Q: The target is a C40 family peptidase from Lactobacillaceae, or possibly one domain of it: MNGQNRYFNHSGNEVVNATFSFNGQDYYADGNGFVSNRADNTVKKIVNVLYSEIGKPYVWGATGPYAFDCSGLVQYAYAQAGVSLPRVTYQQENAGFAVSLSNLKSGDLLFWGARGNSYHVAVYIGNWQMIEAPYPGASVHVASLNGWTPNFAVRVL

The starting minibinder is: SEERRRRFREQERELRNHMRGFVDRFRHKLRQLRRNGRAISRESVRRFLRALAAYLRQFVRLAAAAQ

In silico complex, binder last:
Amino acid sequence: MNGQNRYFNHSGNEVVNATFSFNGQDYYADGNGFVSNRADNTVKKIVNVLYSEIGKPYVWGATGPYAFDCSGLVQYAYAQAGVSLPRVTYQQENAGFAVSLSNLKSGDLLFWGARGNSYHVAVYIGNWQMIEAPYPGASVHVASLNGWTPNFAVRVL
Amino acid sequence: SEERRRRFREQERELRNHMRGFVDRFRHKLRQLRRNGRAISRESVRRFLRALAAYLRQFVRLAAAAQ
Repeated sequence: MNGQNRYFNHSGNEVVNATFSFNGQDYYADGNGFVSNRADNTVKKIVNVLYSEIGKPYVWGATGPYAFDCSGLVQYAYAQAGVSLPRVTYQQENAGFAVSLSNLKSGDLLFWGARGNSYHVAVYIGNWQMIEAPYPGASVHVASLNGWTPNFAVRVL
Repeated sequence: SEERRRRFREQERELRNHMRGFVDRFRHKLRQLRRNGRAISRESVRRFLRALAAYLRQFVRLAAAAQ
């Protein structure tokens, strides 16, 4: 059992099946009146899409649905949740704001290489893990950041 | 056309970047294995060589498409 918050409008009526803003953040109240943060819901969808793509092959230049390169997987997963990202890795760096590697959240984009010239991107999924389309001959998979630590990270949502 | 040549240069840069990064990733794995007293497996070497060959084939395809 989680997310038990409820929201009442200015008239004192419970908000259900609707979006609303509070303190500068967007929320959704479901049919039972339970409130959730819209960005967090979008992230959950992105991560769920990424899990569903595990096992699909790496193909350079591919953007789904049957094969991916690193930035193609990221673009595809975000697009399935309604968020448009640029095609190439070093352009995806600019899709959000910088975050410290000590403050990662699920959905954050992880980059390898110098800023402005990154050569690999993956999505953080918590627990010091990522989902990536890694390189030719391999498939989309979960990997530990202990094996290969990113150089920097960006938060889109 | 000019637009096609611009796209080729961007794709070639990206492909070159990814290949260099892949080689660096493999070198990183070798350093970790050496630090832990472990040898690289024959299968890891084969995967590396196959991936490298795949990148090189992409360069050839990209160059052919630019003509």

A: All the structures and binding outcomes here come from prediction, and none is measured.

Q: True or false: the N17Q+H18Q+F22L mutant is predicted to outperform the starting design.

A: True. All three mutations lie in binder helix 1. Asn17 hydrogen-bonded to target Asn117, while the longer Gln17 reaches the backbone of target Asn117 and Ser118, still resting on Tyr119. His18 lay against target Cys70, whereas Gln18 bonds to target Tyr58 and packs on Trp60. Leu22 takes over the phenylalanine's contact with target Tyr135, and binder Arg20 and Asp24 now meet target Tyr119. Better-placed polar groups may help, though no single mutation can be credited. This mutant becomes the template.

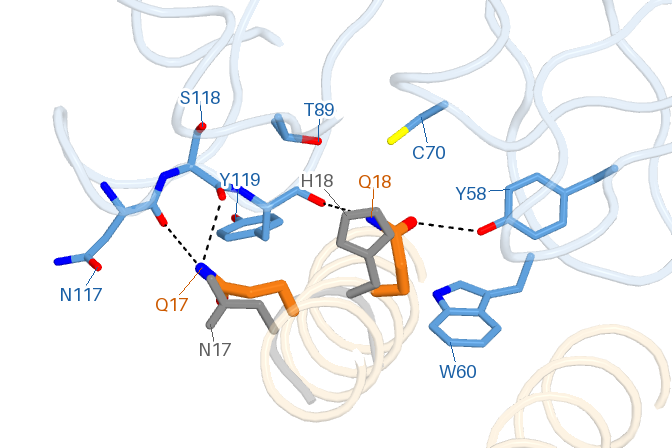
H18Q and N17Q near target Tyr58, Trp60, Asn117 and Ser118, with old side chains in gray, new ones in orange and target residues in blue. Each close-up shows one of several predicted models, with close polar atoms joined by dashes; some don't hold up in repeat predictions, and the text doesn't count them.

Q: If we introduce Q18N+G21E, should we expect the binder to improve?

A: No, expect a steep decline. The shorter Asn18 still touches target Trp60 but loses the bond to Tyr58. Gly21, also in helix 1, only grazed the target, while Glu21 presses against its Tyr119, His120 and Trp148. Binder Gln17 also loses target Ser118. A charged side chain may fit poorly among those rings. The template stays.

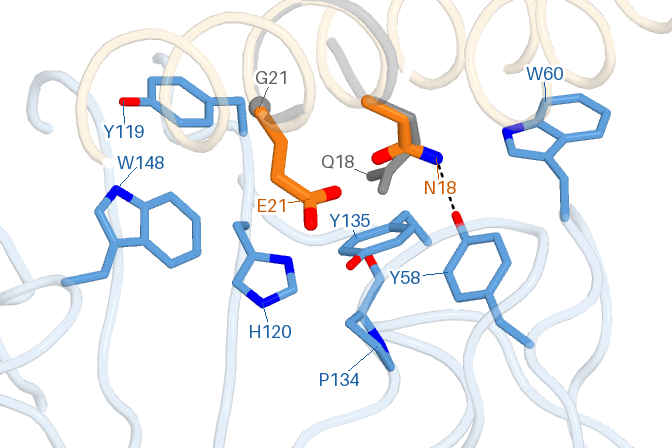
Q18N and G21E with target Tyr58, Trp60, Tyr119, His120 and Trp148.

Q: Does predicted binding get worse or better with D24A+Y55F?

A: Better, most likely. In helix 1, Ala24 gives up the aspartate's hydrogen bonds to target Tyr119 and Trp148 and simply rests on Tyr119. In helix 2, Phe55 lacks the hydroxyl that bonded to target Tyr58 but keeps the packing on Tyr58, Trp60 and Pro136. Binder Gln18 gains a bond to target Asp69. Perhaps the removed polar groups cost more to strip of water than their bonds repaid. Both mutations join the template.

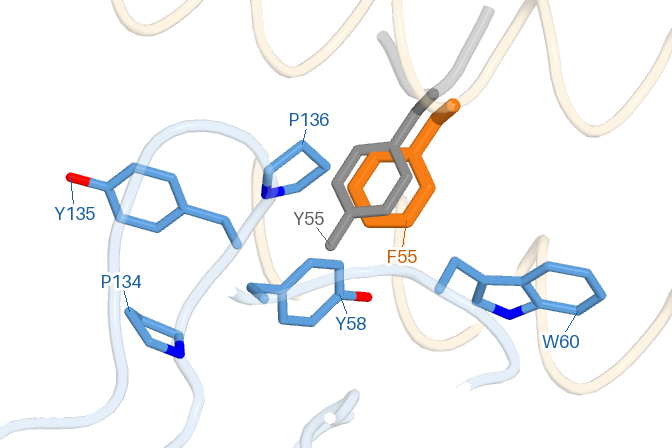
Y55F with target Tyr58, Trp60 and Pro136.

Q: For E10W+R20E+G21Y, which direction does predicted binding move?

A: Sharply downward. Along helix 1, Glu10 brushed target Tyr90, and Trp10 finds no lasting partner. Glu20 loses the arginine's bond to the backbone of target Asn117. Tyr21 lodges among target Tyr119, His120 and Trp148 and bonds to Glu132, but binder Gln17 and Arg25 lose hydrogen bonds. As with Glu21, a side chain here may disturb its neighbours.

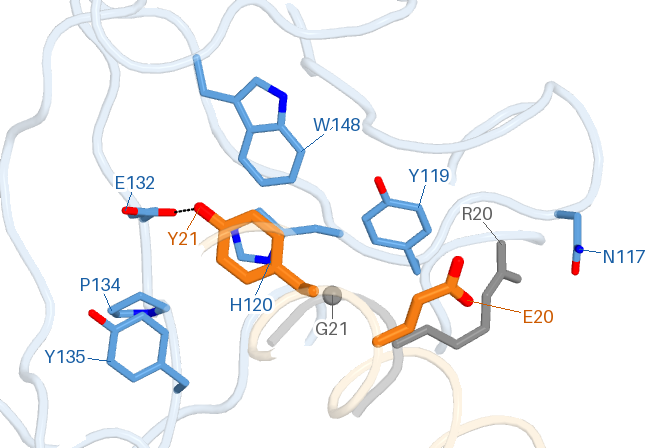
G21Y and R20E with target Asn117, Tyr119, His120, Glu132 and Trp148.

Q: What is Q17N+Q18G predicted to do to binding?

A: Nothing notable; it holds steady. Asn17 keeps only the packing on target Tyr119, and Gly18 gives up all the glutamine's contacts, including bonds to target Tyr58, Asp69 and Ser71. New bonds from the binder's Glu14 backbone to target Trp60 and from binder Arg20 to target Asn117 may compensate. Neither glutamine seems indispensable, but a tie leaves the template unchanged.

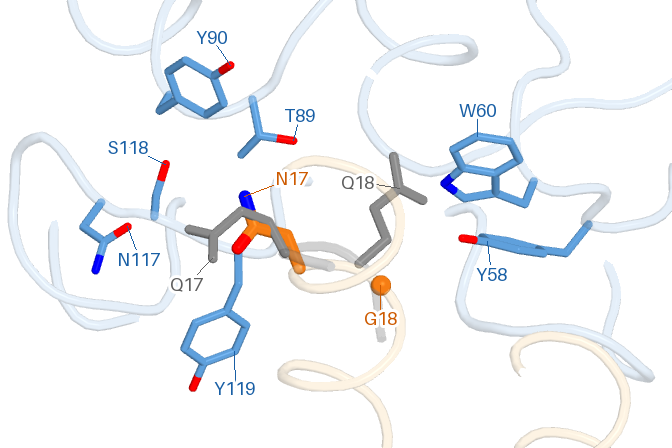
Q17N and Q18G with target Tyr58, Trp60, Asn117, Ser118 and Tyr119.

Q: Is R20F+L22F+A54M a favourable change in the predictions?

A: No, strongly unfavourable. Phe20 makes no stable contact where arginine engaged target Asn117 and Tyr119. Phe22 still meets target Tyr135, and Met54 in helix 2 still meets target Pro136. Binder Gln17 and Ala24 lose contacts too, so the added bulk may shift the binder on the surface.

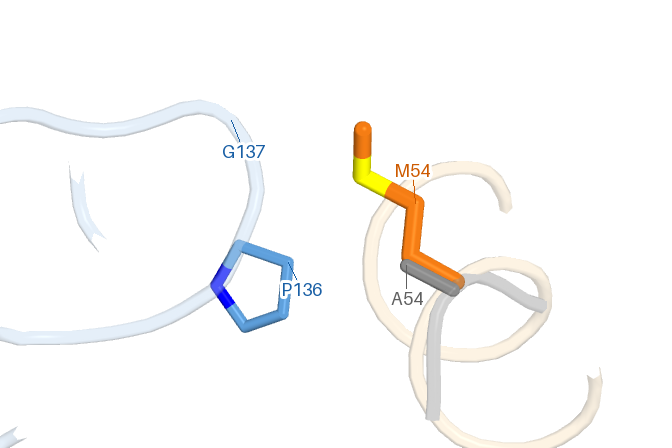
A54M with target Pro136 and Gly137.

Q: True or false: Q18Y+R20Q+A51F would outperform the template in modelled binding.

A: False, it would fall far short, and the binder has no reliable predicted placement. In the template, Gln18 sits among target Tyr58, Trp60 and Asp69, Arg20 lies on target Tyr119, and Ala51 in helix 2 touches target Pro136. Large rings at 18 or 51 might not fit, but there are no trustworthy new contacts to confirm it.

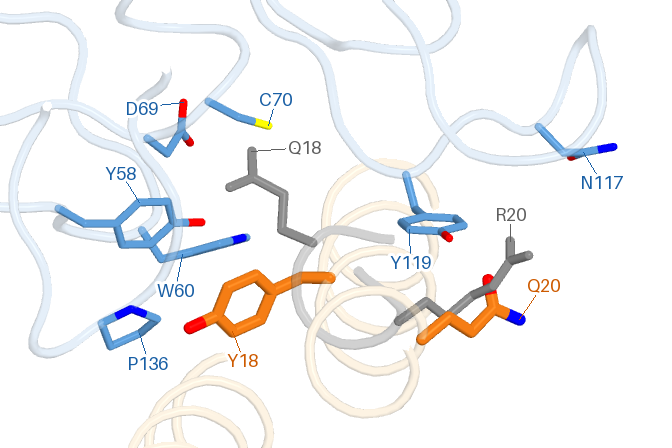
Q18Y and R20Q with target Tyr58, Trp60, Asp69, Asn117 and Tyr119.

Q: Should we expect an improvement from R13W+L15Y?

A: No, expect a large decline. In helix 1, Trp13 keeps the packing on target Tyr90 but loses the arginine's bonds to Asn117 and the Gly116 backbone. Tyr15 meets target Trp60, as leucine did. Binder Gln17 also lets go of target Asn117, which suggests that this loop is better served by flexible hydrogen-bond donors.

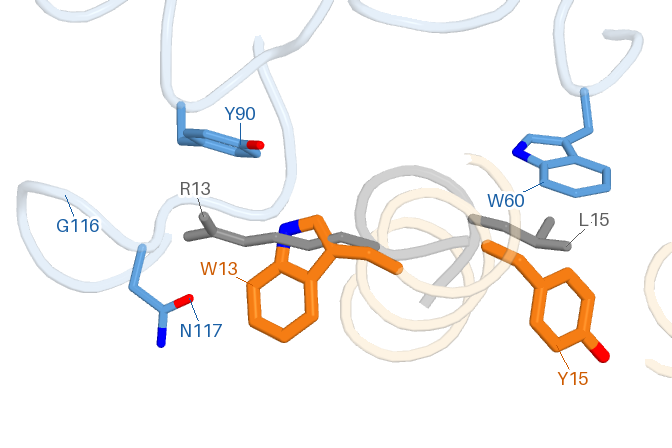
R13W and L15Y with target Trp60, Tyr90, Gly116 and Asn117.

Q: Is H28K+A51I likely to bind worse or better?

A: Much worse, most likely, and the model cannot settle on a bound arrangement. His28 in helix 1 lay on target Trp148 and bonded to the Gly147 backbone. Lysine lacks its flat ring, while isoleucine at 51 adds branched bulk where alanine met target Pro136. Either could be responsible.

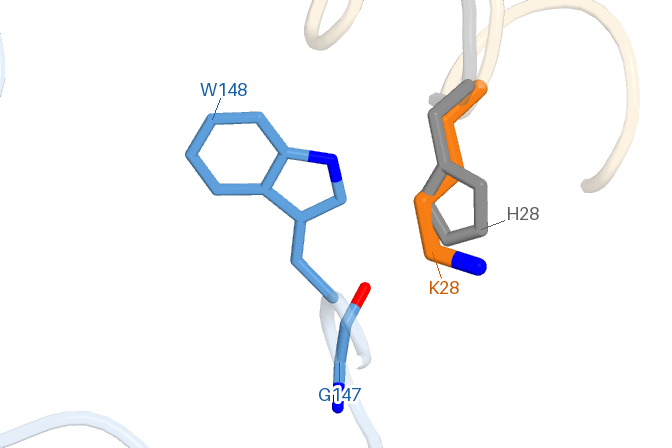
H28K with target Gly147 and Trp148.

Q: For Q58I, what is the direction of any predicted change?

A: There is no directional change. Binder Gln58 in helix 2 rests on target Trp60, and isoleucine does the same. The contact apparently does not depend on the amide. The template keeps glutamine.

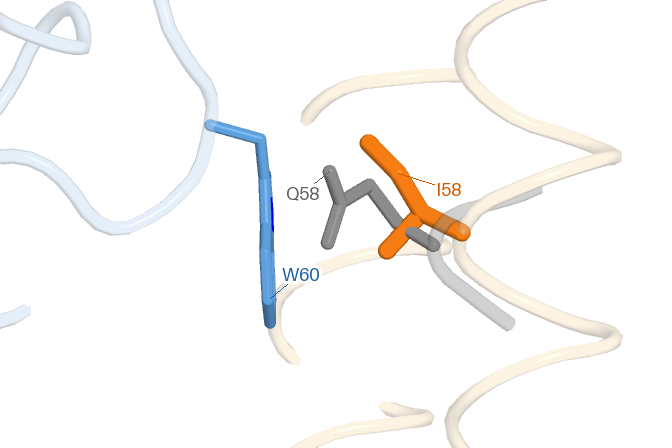
Q58I with target Trp60.

Q: What does R25Y+A54G do to predicted binding?

A: It weakens it greatly. Arg25 in helix 1 formed a salt bridge with target Glu132 and a hydrogen bond to His120. Tyr25 retains packing on target Tyr135 and Trp148 but neither polar link. Gly54 loses the contact with target Pro136, and glycine also tends to destabilize helices. Both losses are plausible causes.

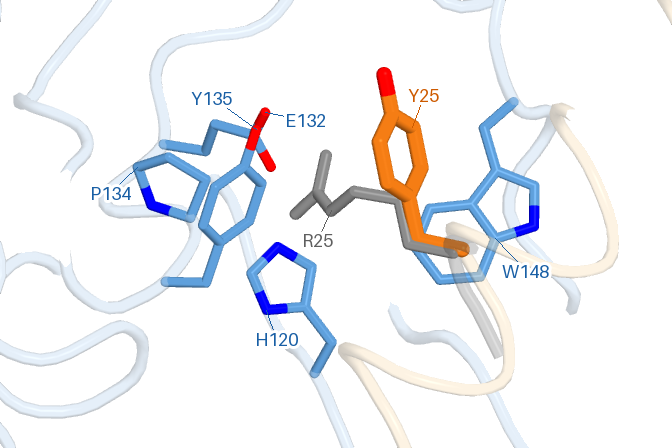
R25Y with target His120, Glu132, Tyr135 and Trp148.

Q: Is Q32Y expected to be favourable?

A: Neutral, neither favourable nor harmful. Gln32 in helix 1 only skims target Asn146 and Gly147, and tyrosine finds no steady partner. The position seems too peripheral to matter, and the mutation is not kept.

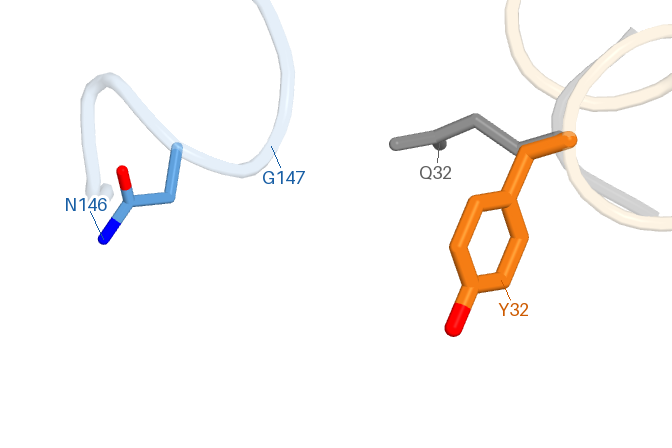
Q32Y with target Asn146 and Gly147.

Q: True or false: R47I is predicted to beat the template.

A: False, the two would tie. Arg47 in helix 2 lies against target Tyr135, and isoleucine preserves that contact, so the positive charge appears unnecessary. The template keeps arginine.

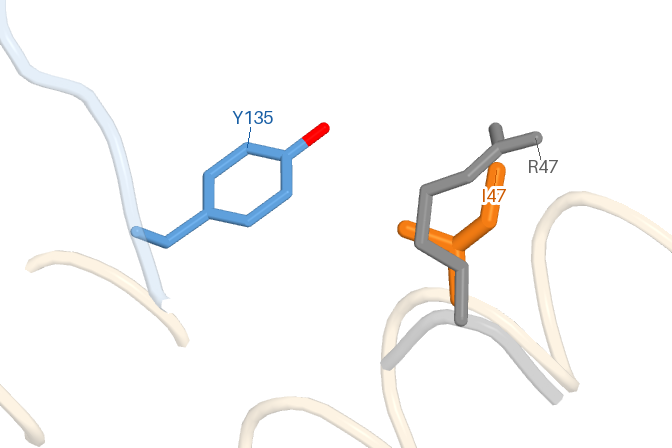
R47I with target Tyr135.

Q: If we introduce L22I+R25Q, should we expect improvement?

A: No, expect a severe decline, with no dependable model of the complex. Ile22 changes the shape of the side chain that met target Tyr135, and neutral Gln25 cannot form a salt bridge with target Glu132. The lost charge is a suspect shared with Tyr25, though neither mutation appears alone.

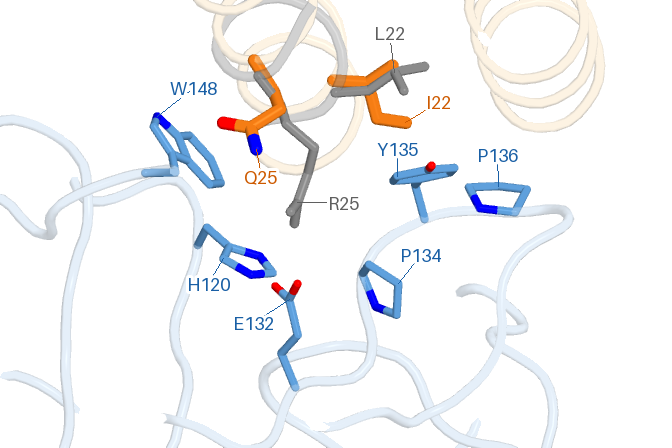
R25Q and L22I, laid onto the template's pose, with target His120, Glu132, Tyr135 and Trp148.

Q: Does modelled binding get worse or better with R47M+A51I+A54V?

A: Far worse, most likely. In helix 2, Met47 drifts off target Tyr135, Ile51 touches both Tyr135 and Pro136, and Val54 stays on Pro136. Meanwhile binder Gln18 loses target Asp69 and Cys70. Branched side chains in place of the alanines may prop the binder away from the surface.

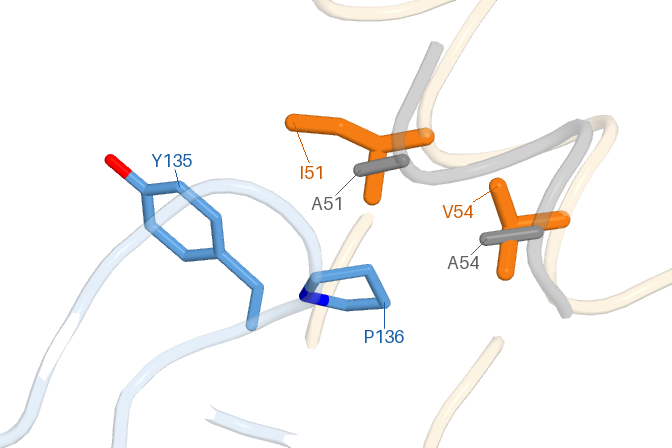
A51I and A54V with target Tyr135 and Pro136.

Q: Which way does Q11F+Q17L+R25K move predicted binding?

A: Neither way. In helix 1, Phe11 packs on target Trp60, which glutamine hardly reached. Leu17 trades hydrogen bonds for packing on target Asn117, still touching Tyr90 and Tyr119. Lys25 loses target His120 but keeps the salt bridge to Glu132. Gains may offset losses, and the result fits a need for positive charge at 25. The template is unchanged.

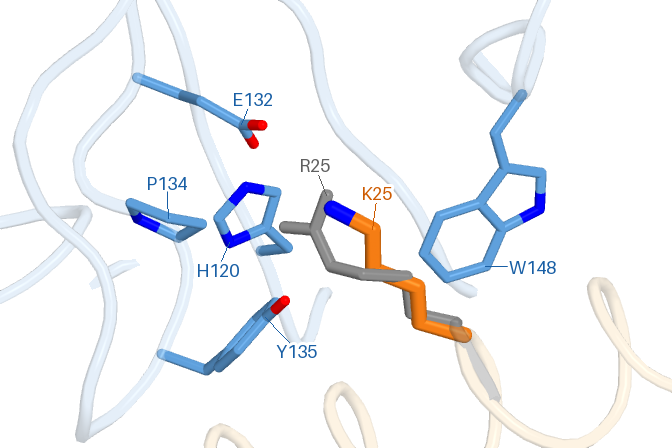
R25K with target His120, Glu132, Tyr135 and Trp148.

Q: What should R20M+R47M do to binding?

A: Nothing notable is predicted. Met20 loses the backbone bond to target Asn117 and only brushes Tyr119, while Met47 rests on target Tyr135. Neither arginine seems essential, so the earlier declines involving these positions may owe more to the accompanying mutations. The template keeps both arginines.

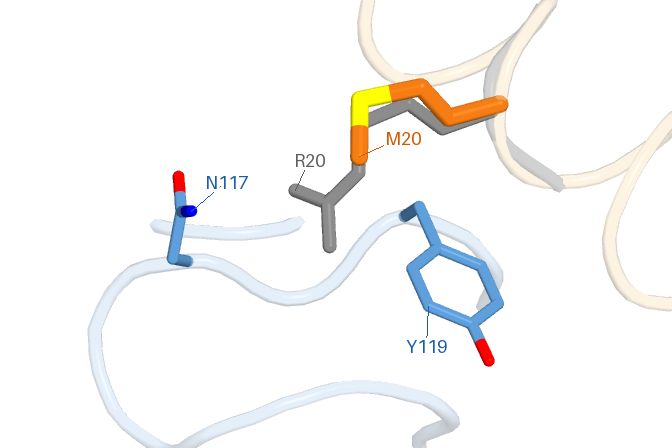
R20M with target Asn117 and Tyr119.

Q: Do the predictions favour Q17S+L22Q+R47V?

A: No, it is highly unfavourable. Ser17 keeps target Ser118 and Tyr119 but loses Tyr90 and Asn117. Gln22 and Val47 both still touch target Tyr135, and binder Gln18 loses target Asp69 and Cys70. Since 17 and 47 tolerate other substitutions, a polar amide replacing leucine against the ring is a reasonable, unproven suspect.

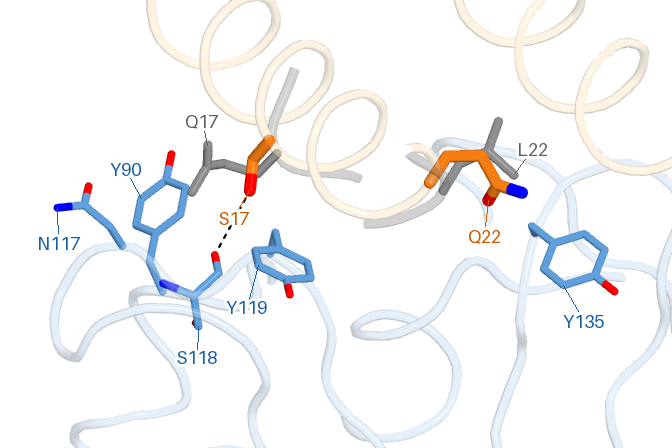
Q17S and L22Q with target Tyr90, Asn117, Ser118, Tyr119 and Tyr135.

Q: True or false: E14D would outperform the template in predicted binding.

A: True, it would. Glu14 in helix 1 hydrogen-bonded to target Ser71 and Thr89. The shorter Asp14 bonds to target Trp60 instead and still packs on Val88. This mutation stands alone, so the gain is its own, perhaps because the shorter side chain meets the tryptophan's NH with less flexibility to lose. It also sits near the like charge of target Asp69, so the contacts explain the result only partly. Asp14 joins the template.

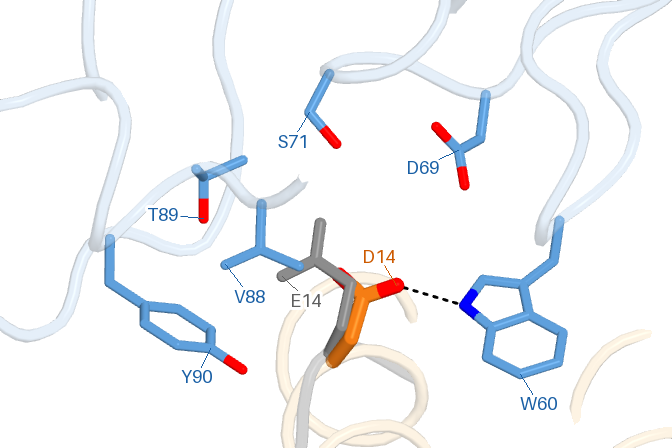
E14D with target Trp60, Asp69, Ser71, Val88 and Thr89.

Q: Which design is best overall?

A: The one carrying E14D+N17Q+H18Q+F22L+D24A+Y55F, which has a confidently modelled interface and is predicted to bind far better than the start: SEERRRRFREQERDLRQQMRGLVARFRHKLRQLRRNGRAISRESVRRFLRALAAFLRQFVRLAAAAQ

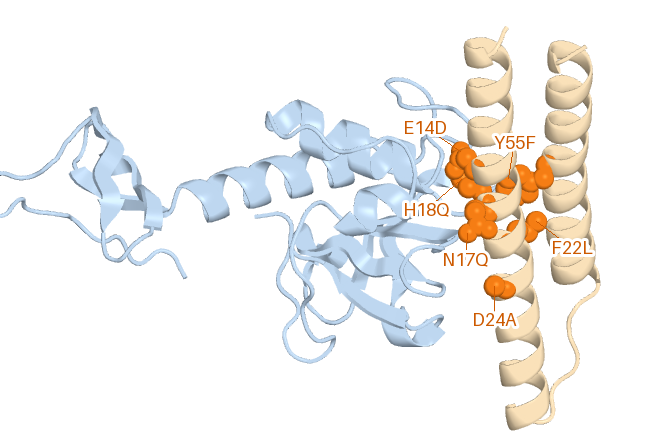
The whole final complex, with the target in pale blue, the binder in pale orange and side chains that differ from the start as orange spheres.

Q: What does this target want from a binder?

A: In helix 1, the predictions favour polar side chains of suitable reach: Arg13 and Gln17 at the target's loop around Asn117, Asp14 at target Trp60, and Gln18 at target Tyr58 and Asp69, although both glutamines can be replaced in some combinations. They also favour a positive charge at 25, facing target Glu132, and keep His28 on target Trp148.

The rest is mostly close nonpolar packing: Leu15 on target Trp60, Leu22 on target Tyr135, Ala24 on target Tyr119, and Ala51, Ala54 and Phe55 around target Pro136. Binder positions 20, 32, 47 and 58 tolerate at least some substitutions.

The predictions argue against adding a large side chain at Gly21, enlarging Ala51, replacing Leu22 or Ala54, or removing the charge at 25. Each of these warnings rests on mutants with several mutations, so the blame is inferred. Extra bulk often adds contacts here, yet the predictions favour compact side chains that let the two helices sit close.